Mutating a minibinder against a cyanophage baseplate protein

The starting design is a helical minibinder of 84 residues, seated against a cyanophage baseplate Pam3 plug gp18 domain-containing protein from Pseudomonadota. All structures and binding effects here are computed, not measured.

Target: MKIIPISATPSQVFSIVLGTQNCTIKVYQKSTGTFLDLALAGTPLLTGVLCQDRVRLVRQAYLGFSGDLAFMDTQGFDVPQYQGLGSRWQLMYLEPSDL

Starting design: SPEIEEIASEMSREKLEELLEAVEEAKREEPNISIKELAKKGKKKFFKSKNWANMELTAAFARQGLSVEELIEFLKRALERLDQ

Folding the sequences together gives this model.
Amino acid sequence: MKIIPISATPSQVFSIVLGTQNCTIKVYQKSTGTFLDLALAGTPLLTGVLCQDRVRLVRQAYLGFSGDLAFMDTQGFDVPQYQGLGSRWQLMYLEPSDL
Amino acid sequence: SPEIEEIASEMSREKLEELLEAVEEAKREEPNISIKELAKKGKKKFFKSKNWANMELTAAFARQGLSVEELIEFLKRALERLDQ
């Protein structure tokens, strides 16, 4: 598994290659929680998925994403807060071998 | 719990057996280990598996305030269901 570098900001959008996949990821915090959008080569796969601690975000193989994404609270079991993104809460790329 | 059942349903017999053995070993080494302490150790020494399901399931037990004993019982029951 790999750590995806992210910033401690309320909203961010970035492109990254995960495995051989060209991904666009948006991470944004609302009053109701922290959410993630994922596009694979410009095709949206996830929109507004609630981020929890150690919970797989894609999960379903039929979505065609190789591997998975998950946040991890390095200090406890709490949901991500933007002030701690990239430190306390890390976004993980889970490779197929990690599943 | 629907969350716990979903995670467990994605685990093979081999993954369930591996987790059960790892949890029982941790309990033998540290008889009073809490579910939260178990979940924290799982990233390093105790769960040598590169298996996200082990961490996800154990974290779910910790979030729901369930015990190490309840995790062991759950894993045993899940394995028994696969034998039926």

Binder helix 4 makes most of the contact. Its Trp52 sits in a pocket formed by target Met1, Arg54, Arg56, Ala70, Met92 and Leu94. Its Glu56 joins Glu10, from helix 1, in facing the target's Arg56 and Arg59, while helix 3 rests against target Phe77. Every mutation is in the binder, and each mutant is made from the best design so far, the parent.

1. E10R+K50T+R63E. Glu10 pairs with target Arg56 and Arg59, Lys50 grazes the target's C-terminus, and Arg63 hydrogen-bonds to the backbone of target Asp53. The mutant's predicted affinity falls sharply. No reliable pose emerges. Placing an arginine against two others is a plausible cause, though the mutations are not separated.

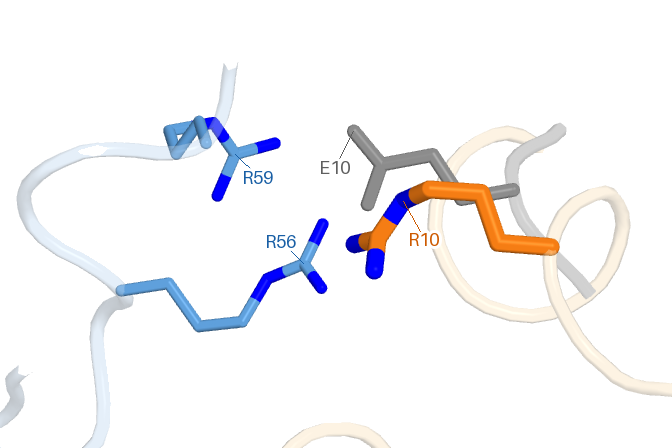
E10R beside target Arg56 and Arg59, with the old side chain gray, the new one orange and target residues blue. Here and below, any dashes link polar atoms that lie close in one sampled model; only those that persist from model to model count as bonds in the text.

2. E10W+E56D. Both glutamates form salt bridges with the target's arginines, and Glu56 also hydrogen-bonds to the backbone of target Arg56. On this prediction, the pair would make binding much weaker. The binder has no dependable placement, perhaps because tryptophan removes one charge while aspartate shortens the reach of the other.

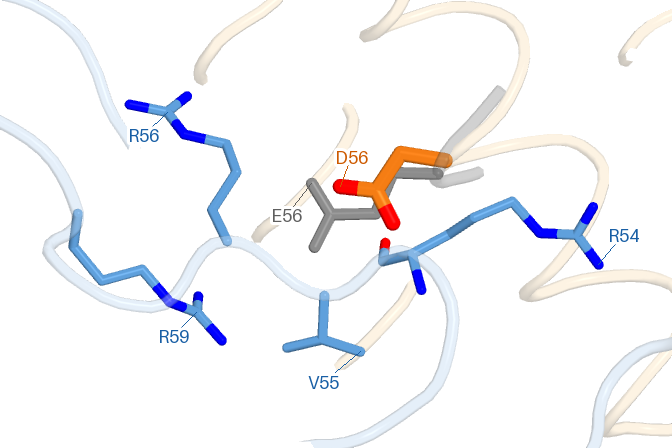
E56D with target Arg54, Val55, Arg56 and Arg59.

3. K43T+E56K+A59L. Lys43 lies against target Met72, Glu56 pairs with target Arg59, and Ala59 touches target Arg54. The combination seems to hurt predicted binding badly. With no convincing complex to inspect, I suspect repulsion at Lys56, although the larger Leu59 could also crowd the interface.

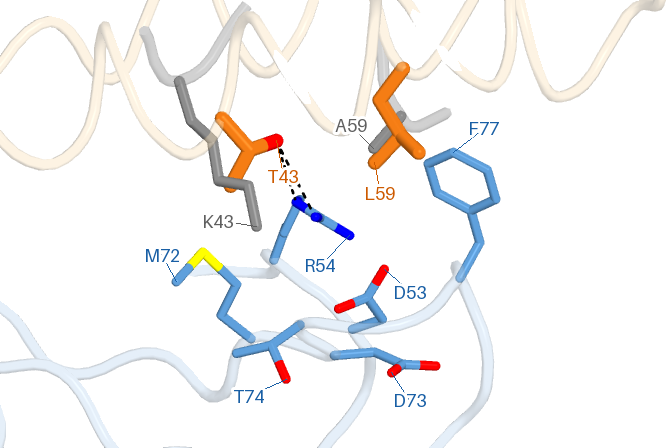
K43T and A59L near target Arg54, Met72 and Phe77.

4. K36Y+K50Q+W52E. Lys36 rests on target Phe77, Lys50 brushes the target's C-terminus, and Trp52 fills the pocket. Computed affinity drops steeply. The pose becomes uncertain, probably because a carboxylate is a poor substitute for an aromatic ring among methionines and leucine.

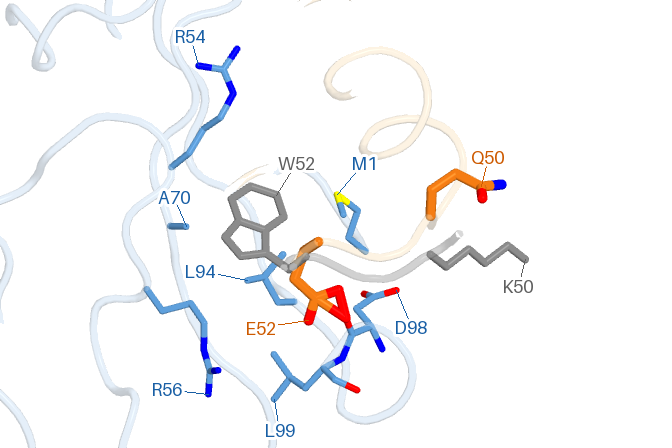
W52E and K50Q with target Met1, Arg54, Arg56, Leu94 and Asp98.

5. E10D+K50T. Glu10 bridges target Arg56 and Arg59, while Lys50 lies at the rim. Modelled binding would be essentially no different, and the parent stays. Asp10 keeps both salt bridges and Thr50 skims target Asp98. Charge appears to matter more than length at position 10, and K50T looks an unlikely culprit in mutant 1.

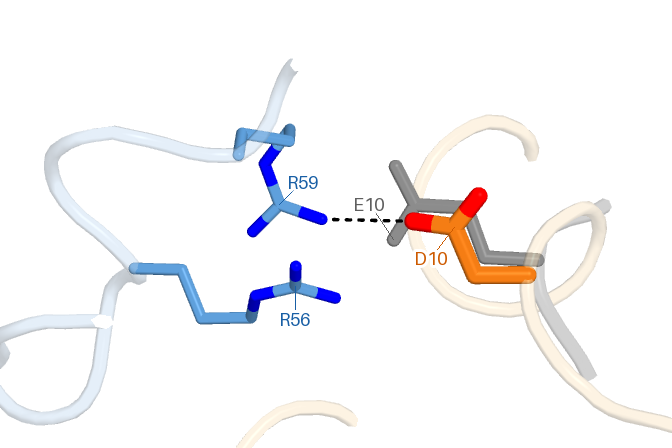
E10D with target Arg56 and Arg59.

6. E10R+A39T. Glu10 faces the same arginine pair, and Ala39 contacts target Phe77. These appear to do heavy damage to predicted binding. Thr39 still meets Phe77, but Arg10 now sits close to target Arg56, and binder Trp52 loses its hydrogen bond to the backbone of target Arg54. Charge repulsion would fit both this result and mutant 1.

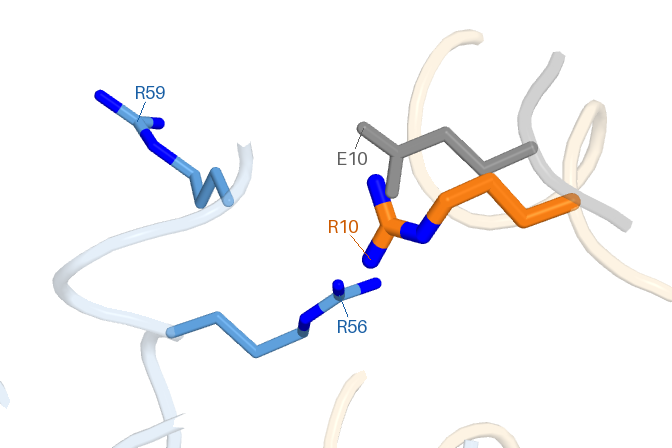
E10R with target Arg56 and Arg59.

7. W52F+A53L+A62V. Trp52 occupies the pocket, Ala53 has no steady partner, and Ala62 touches target Phe77. Predicted affinity increases, and this becomes the parent. Phe52 keeps the same pocket neighbours, Leu53 reaches target Arg56 and Leu99, and Val62 stays on Phe77. Binder Glu6 replaces Glu10 as a partner of target Arg59, and Glu56 gains a salt bridge to target Arg56. Better nonpolar packing probably helps, but no single mutation can take the credit.

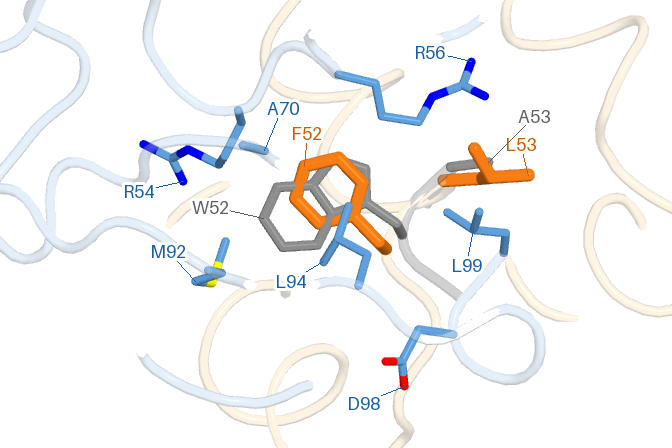
W52F and A53L among target Arg56, Ala70, Met92, Leu94 and Leu99.

8. K36E+F47I+N51H. Lys36 lies on target Phe77, Phe47 grazes target Met1 and Met72, and Asn51 just reaches target Asp98. The calculation says binding would be weaker. Glu36 and His51 keep similar contacts, but Ile47 has no steady one. Losing the ring at 47 may matter, though so light a contact is thin evidence.

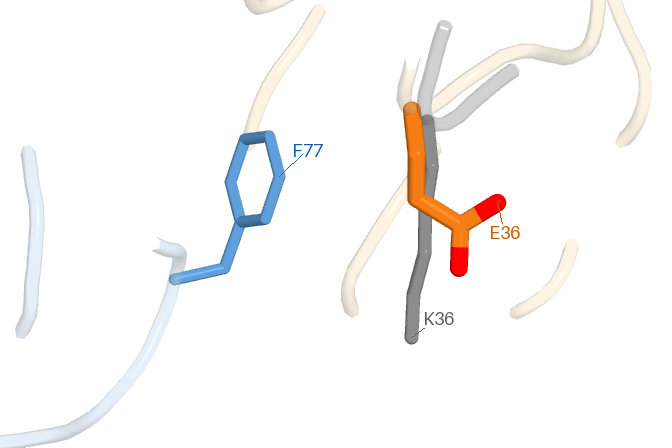
K36E beside target Phe77.

9. K40R+K50G. Lys40 leans on target Phe77, and Lys50 lightly touches both target termini. The pair seems neutral for predicted binding and is not kept. Arg40 only skims Phe77, while Gly50 retains the faint contacts, suggesting that the lysine side chain at 50 contributes little.

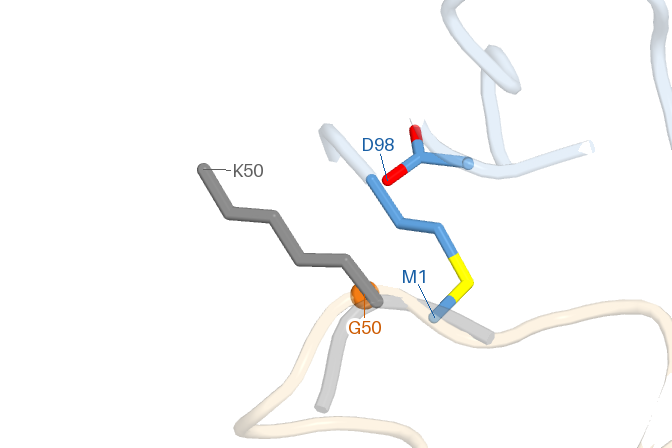
K50G with target Met1 and Asp98.

10. K36V+F52D+V62W. Lys36 and Val62 both contact target Phe77, and Phe52 sits in the pocket. Modelled affinity decreases greatly. No trustworthy pose is found. As in mutant 4, the cost of burying an acid at 52 is the likely problem, possibly compounded by bulk at 62.

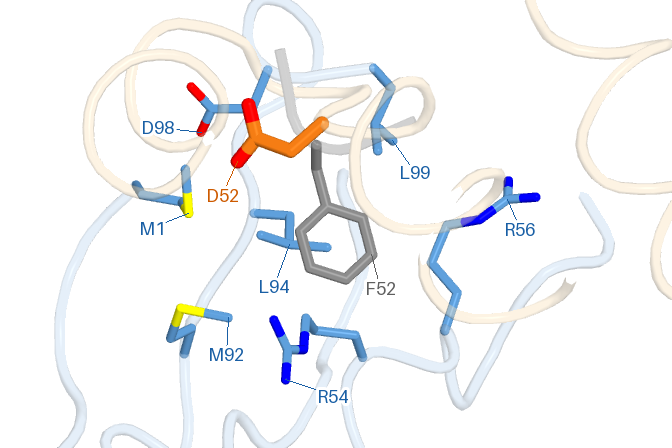
F52D laid onto the parent's pose, with target Met1, Arg54, Arg56, Met92 and Leu94.

11. K43R+V62A. In this parent, Lys43 hydrogen-bonds to the backbone of target Thr74, and Val62 meets target Phe77. Binding is expected to be weaker. Arg43 adds contacts with target Met72 and Gly76 but brings its charge near target Arg54, while Ala62 loses Phe77. Either cost could outweigh the new contacts.

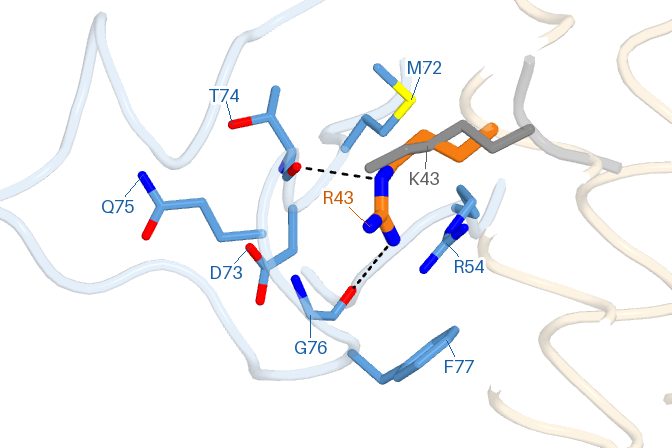
K43R with target Arg54, Met72, Thr74 and Gly76.

12. E6Q+F52N+E56P. Glu6 and Glu56 pair with the target's arginines, and Phe52 fills the pocket. In the model, this looks very harmful to binding. The complex is no longer well defined. Two charges and the aromatic ring vanish together, and proline may also distort helix 4.

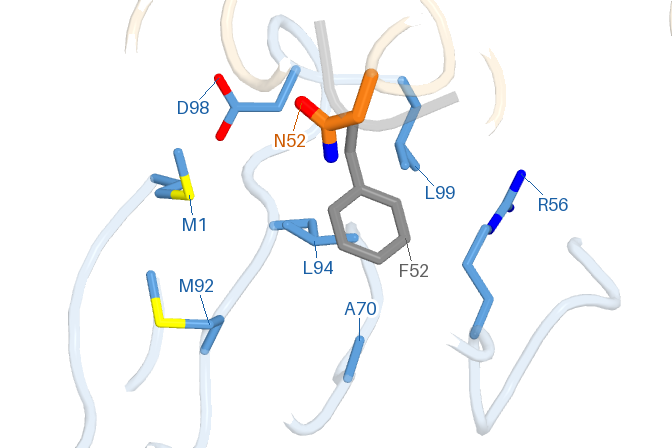
F52N among target Met1, Arg56, Ala70, Met92 and Leu94.

13. K36E+N51S. Lys36 contacts target Phe77, and Asn51 brushes target Asp98. Predicted affinity is roughly maintained, so the parent stands. Glu36 still lies against the ring and Ser51 remains peripheral. Charge at 36 seems unimportant, which shifts suspicion in mutant 8 toward F47I or N51H.

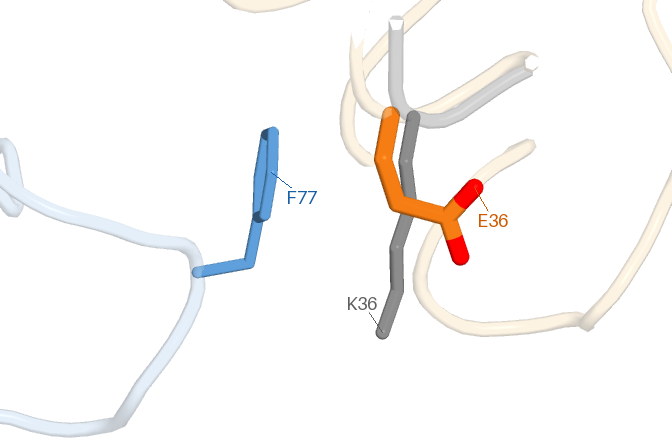
K36E with target Phe77.

14. F47Y+M55Q. Phe47 skims target Met1 and Met72, while Met55 rests against that same Met1. On this prediction, the two would weaken binding. Tyr47 has no steady partner, Gln55 makes only glancing contacts, and binder Phe52 loses target Met92. Added polarity probably loosens this methionine-rich cluster.

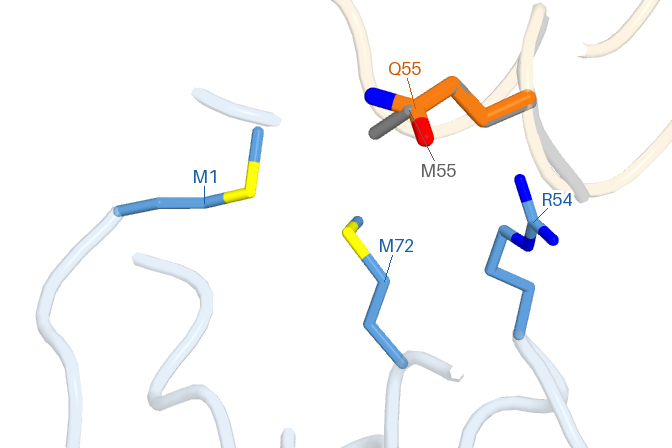
M55Q with target Met1, Arg54 and Met72.

15. K36Y+M55D+R63Y. The original residues touch target Phe77, Met1 and the Asp53 backbone, respectively. The set seems to hurt computed binding severely. Yet both tyrosines contact Phe77, Tyr63 hydrogen-bonds to target Asp53, and Asp55 pairs with target Arg54. These gains may not repay the loss of methionine packing and of the salt bridge from binder Glu56 to target Arg56.

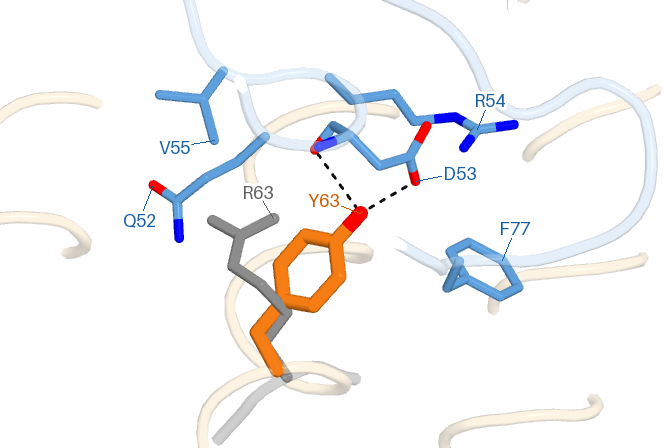
R63Y with target Gln52, Asp53, Arg54, Val55 and Phe77.

16. K43S+L75V. Lys43 bonds to the backbone of target Thr74, while Leu75, in helix 5, has no steady target contact. Computed affinity rises, making this the new parent. Ser43 hydrogen-bonds to target Arg54, and binder Phe52 and Ala59 pick up target Leu99 and Phe77, respectively. Removing a positive charge near Arg54 is the likelier explanation, though Val75, still off the interface, could act through the fold.

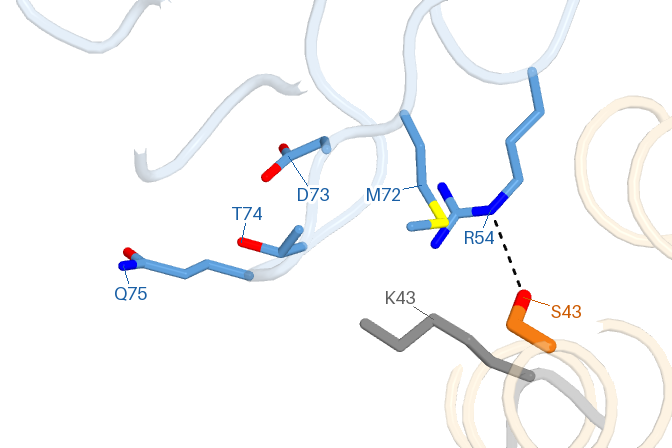
K43S with target Arg54, Met72 and Thr74.

17. K15D+F52W. Lys15 touches target Leu99 and hydrogen-bonds to its backbone, and Phe52 holds the pocket. Modelled binding would be weaker. Asp15 loses the contact, plausibly repelled by the target's acidic C-terminus. Trp52 stays in the pocket but gives up target Met1 and Met92, so either mutation could be responsible.

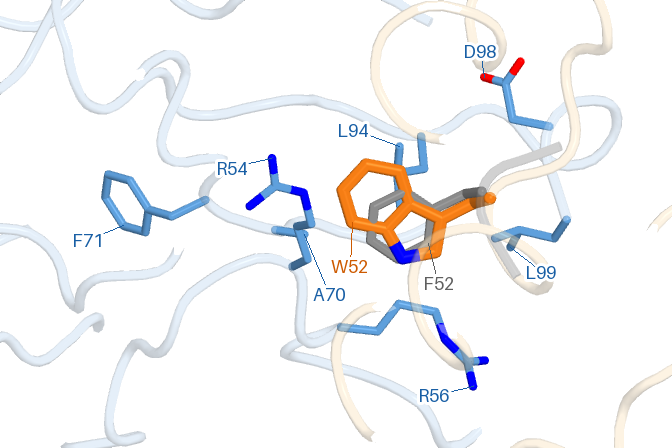
F52W among target Arg54, Arg56, Ala70, Leu94 and Leu99.

18. F52W+L53K. Phe52 is in the pocket, with Leu53 alongside on target Arg56 and Leu99. Predicted binding seems to suffer greatly. Lys53 puts a positive charge beside Arg56, and binder Trp52 and Glu56 lack the parent's hydrogen bonds to the target backbone. Since tryptophan is accommodated in the starting design, I suspect the lysine more.

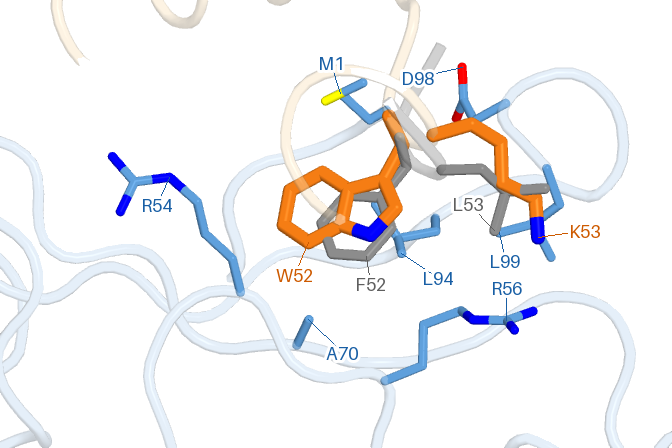
F52W and L53K with target Met1, Arg54, Arg56, Asp98 and Leu99.

19. E6R+E37K+N51S. Glu6 pairs with target Arg59, Glu37 has no steady partner, and Asn51 grazes target Met1 and Asp98. The mutant's predicted affinity decreases. Arg6 lies against Arg59, while Lys37 and Ser51 make little or no contact. Repulsion is the likely cause, perhaps softened as binder Glu10 regains its bridge to Arg59.

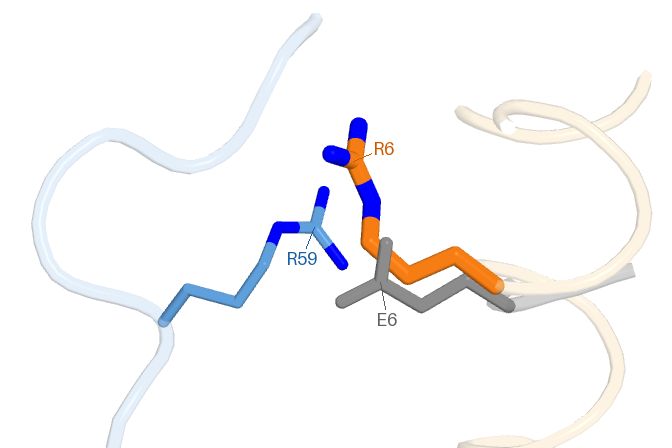
E6R beside target Arg59.

The best design is mutant 16, which carries K43S+W52F+A53L+A62V+L75V and is predicted to bind far better than the start.

Final design: SPEIEEIASEMSREKLEELLEAVEEAKREEPNISIKELAKKGSKKFFKSKNFLNMELTAAFVRQGLSVEELIEFVKRALERLDQ

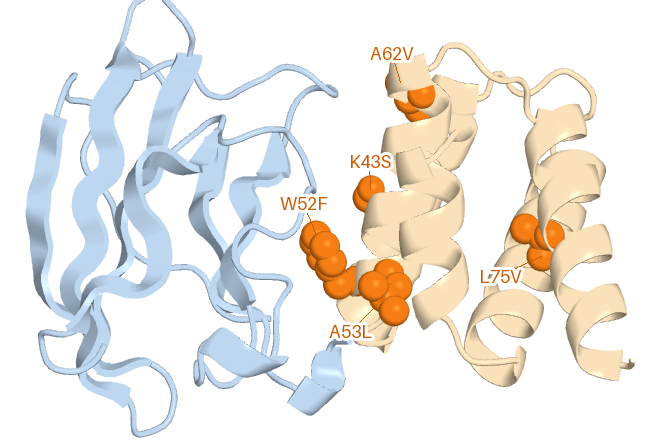
The final complex, with the target pale blue, the binder pale orange and side chains that differ from the start as orange spheres.

The predictions favor a hydrophobic anchor with acidic residues nearby. The anchor is an aromatic ring at binder position 52, phenylalanine in the best design, whose backbone also hydrogen-bonds to that of target Asp98. Binder Phe47, Leu53 and Met55 extend the nonpolar surface around it. Acids at binder positions 6, 10 and 56 complement target Arg56 and Arg59, with aspartate tolerated at 10 and glutamate the safer choice at 56.

Around that core, the models favor a small, neutral hydrogen-bonding residue at binder position 43 and modest nonpolar side chains, such as Val62, against target Phe77. Binder Lys15 and Arg63 seem worth keeping for their hydrogen bonds to the target backbone, while positions 36 and 50 look permissive. Because the mutations come in groups, these individual preferences remain inferences. What the predictions most consistently disfavor is a polar or acidic replacement at 52 or 55, or a positive charge at 6, 10, 53 or 56, facing the target's arginines.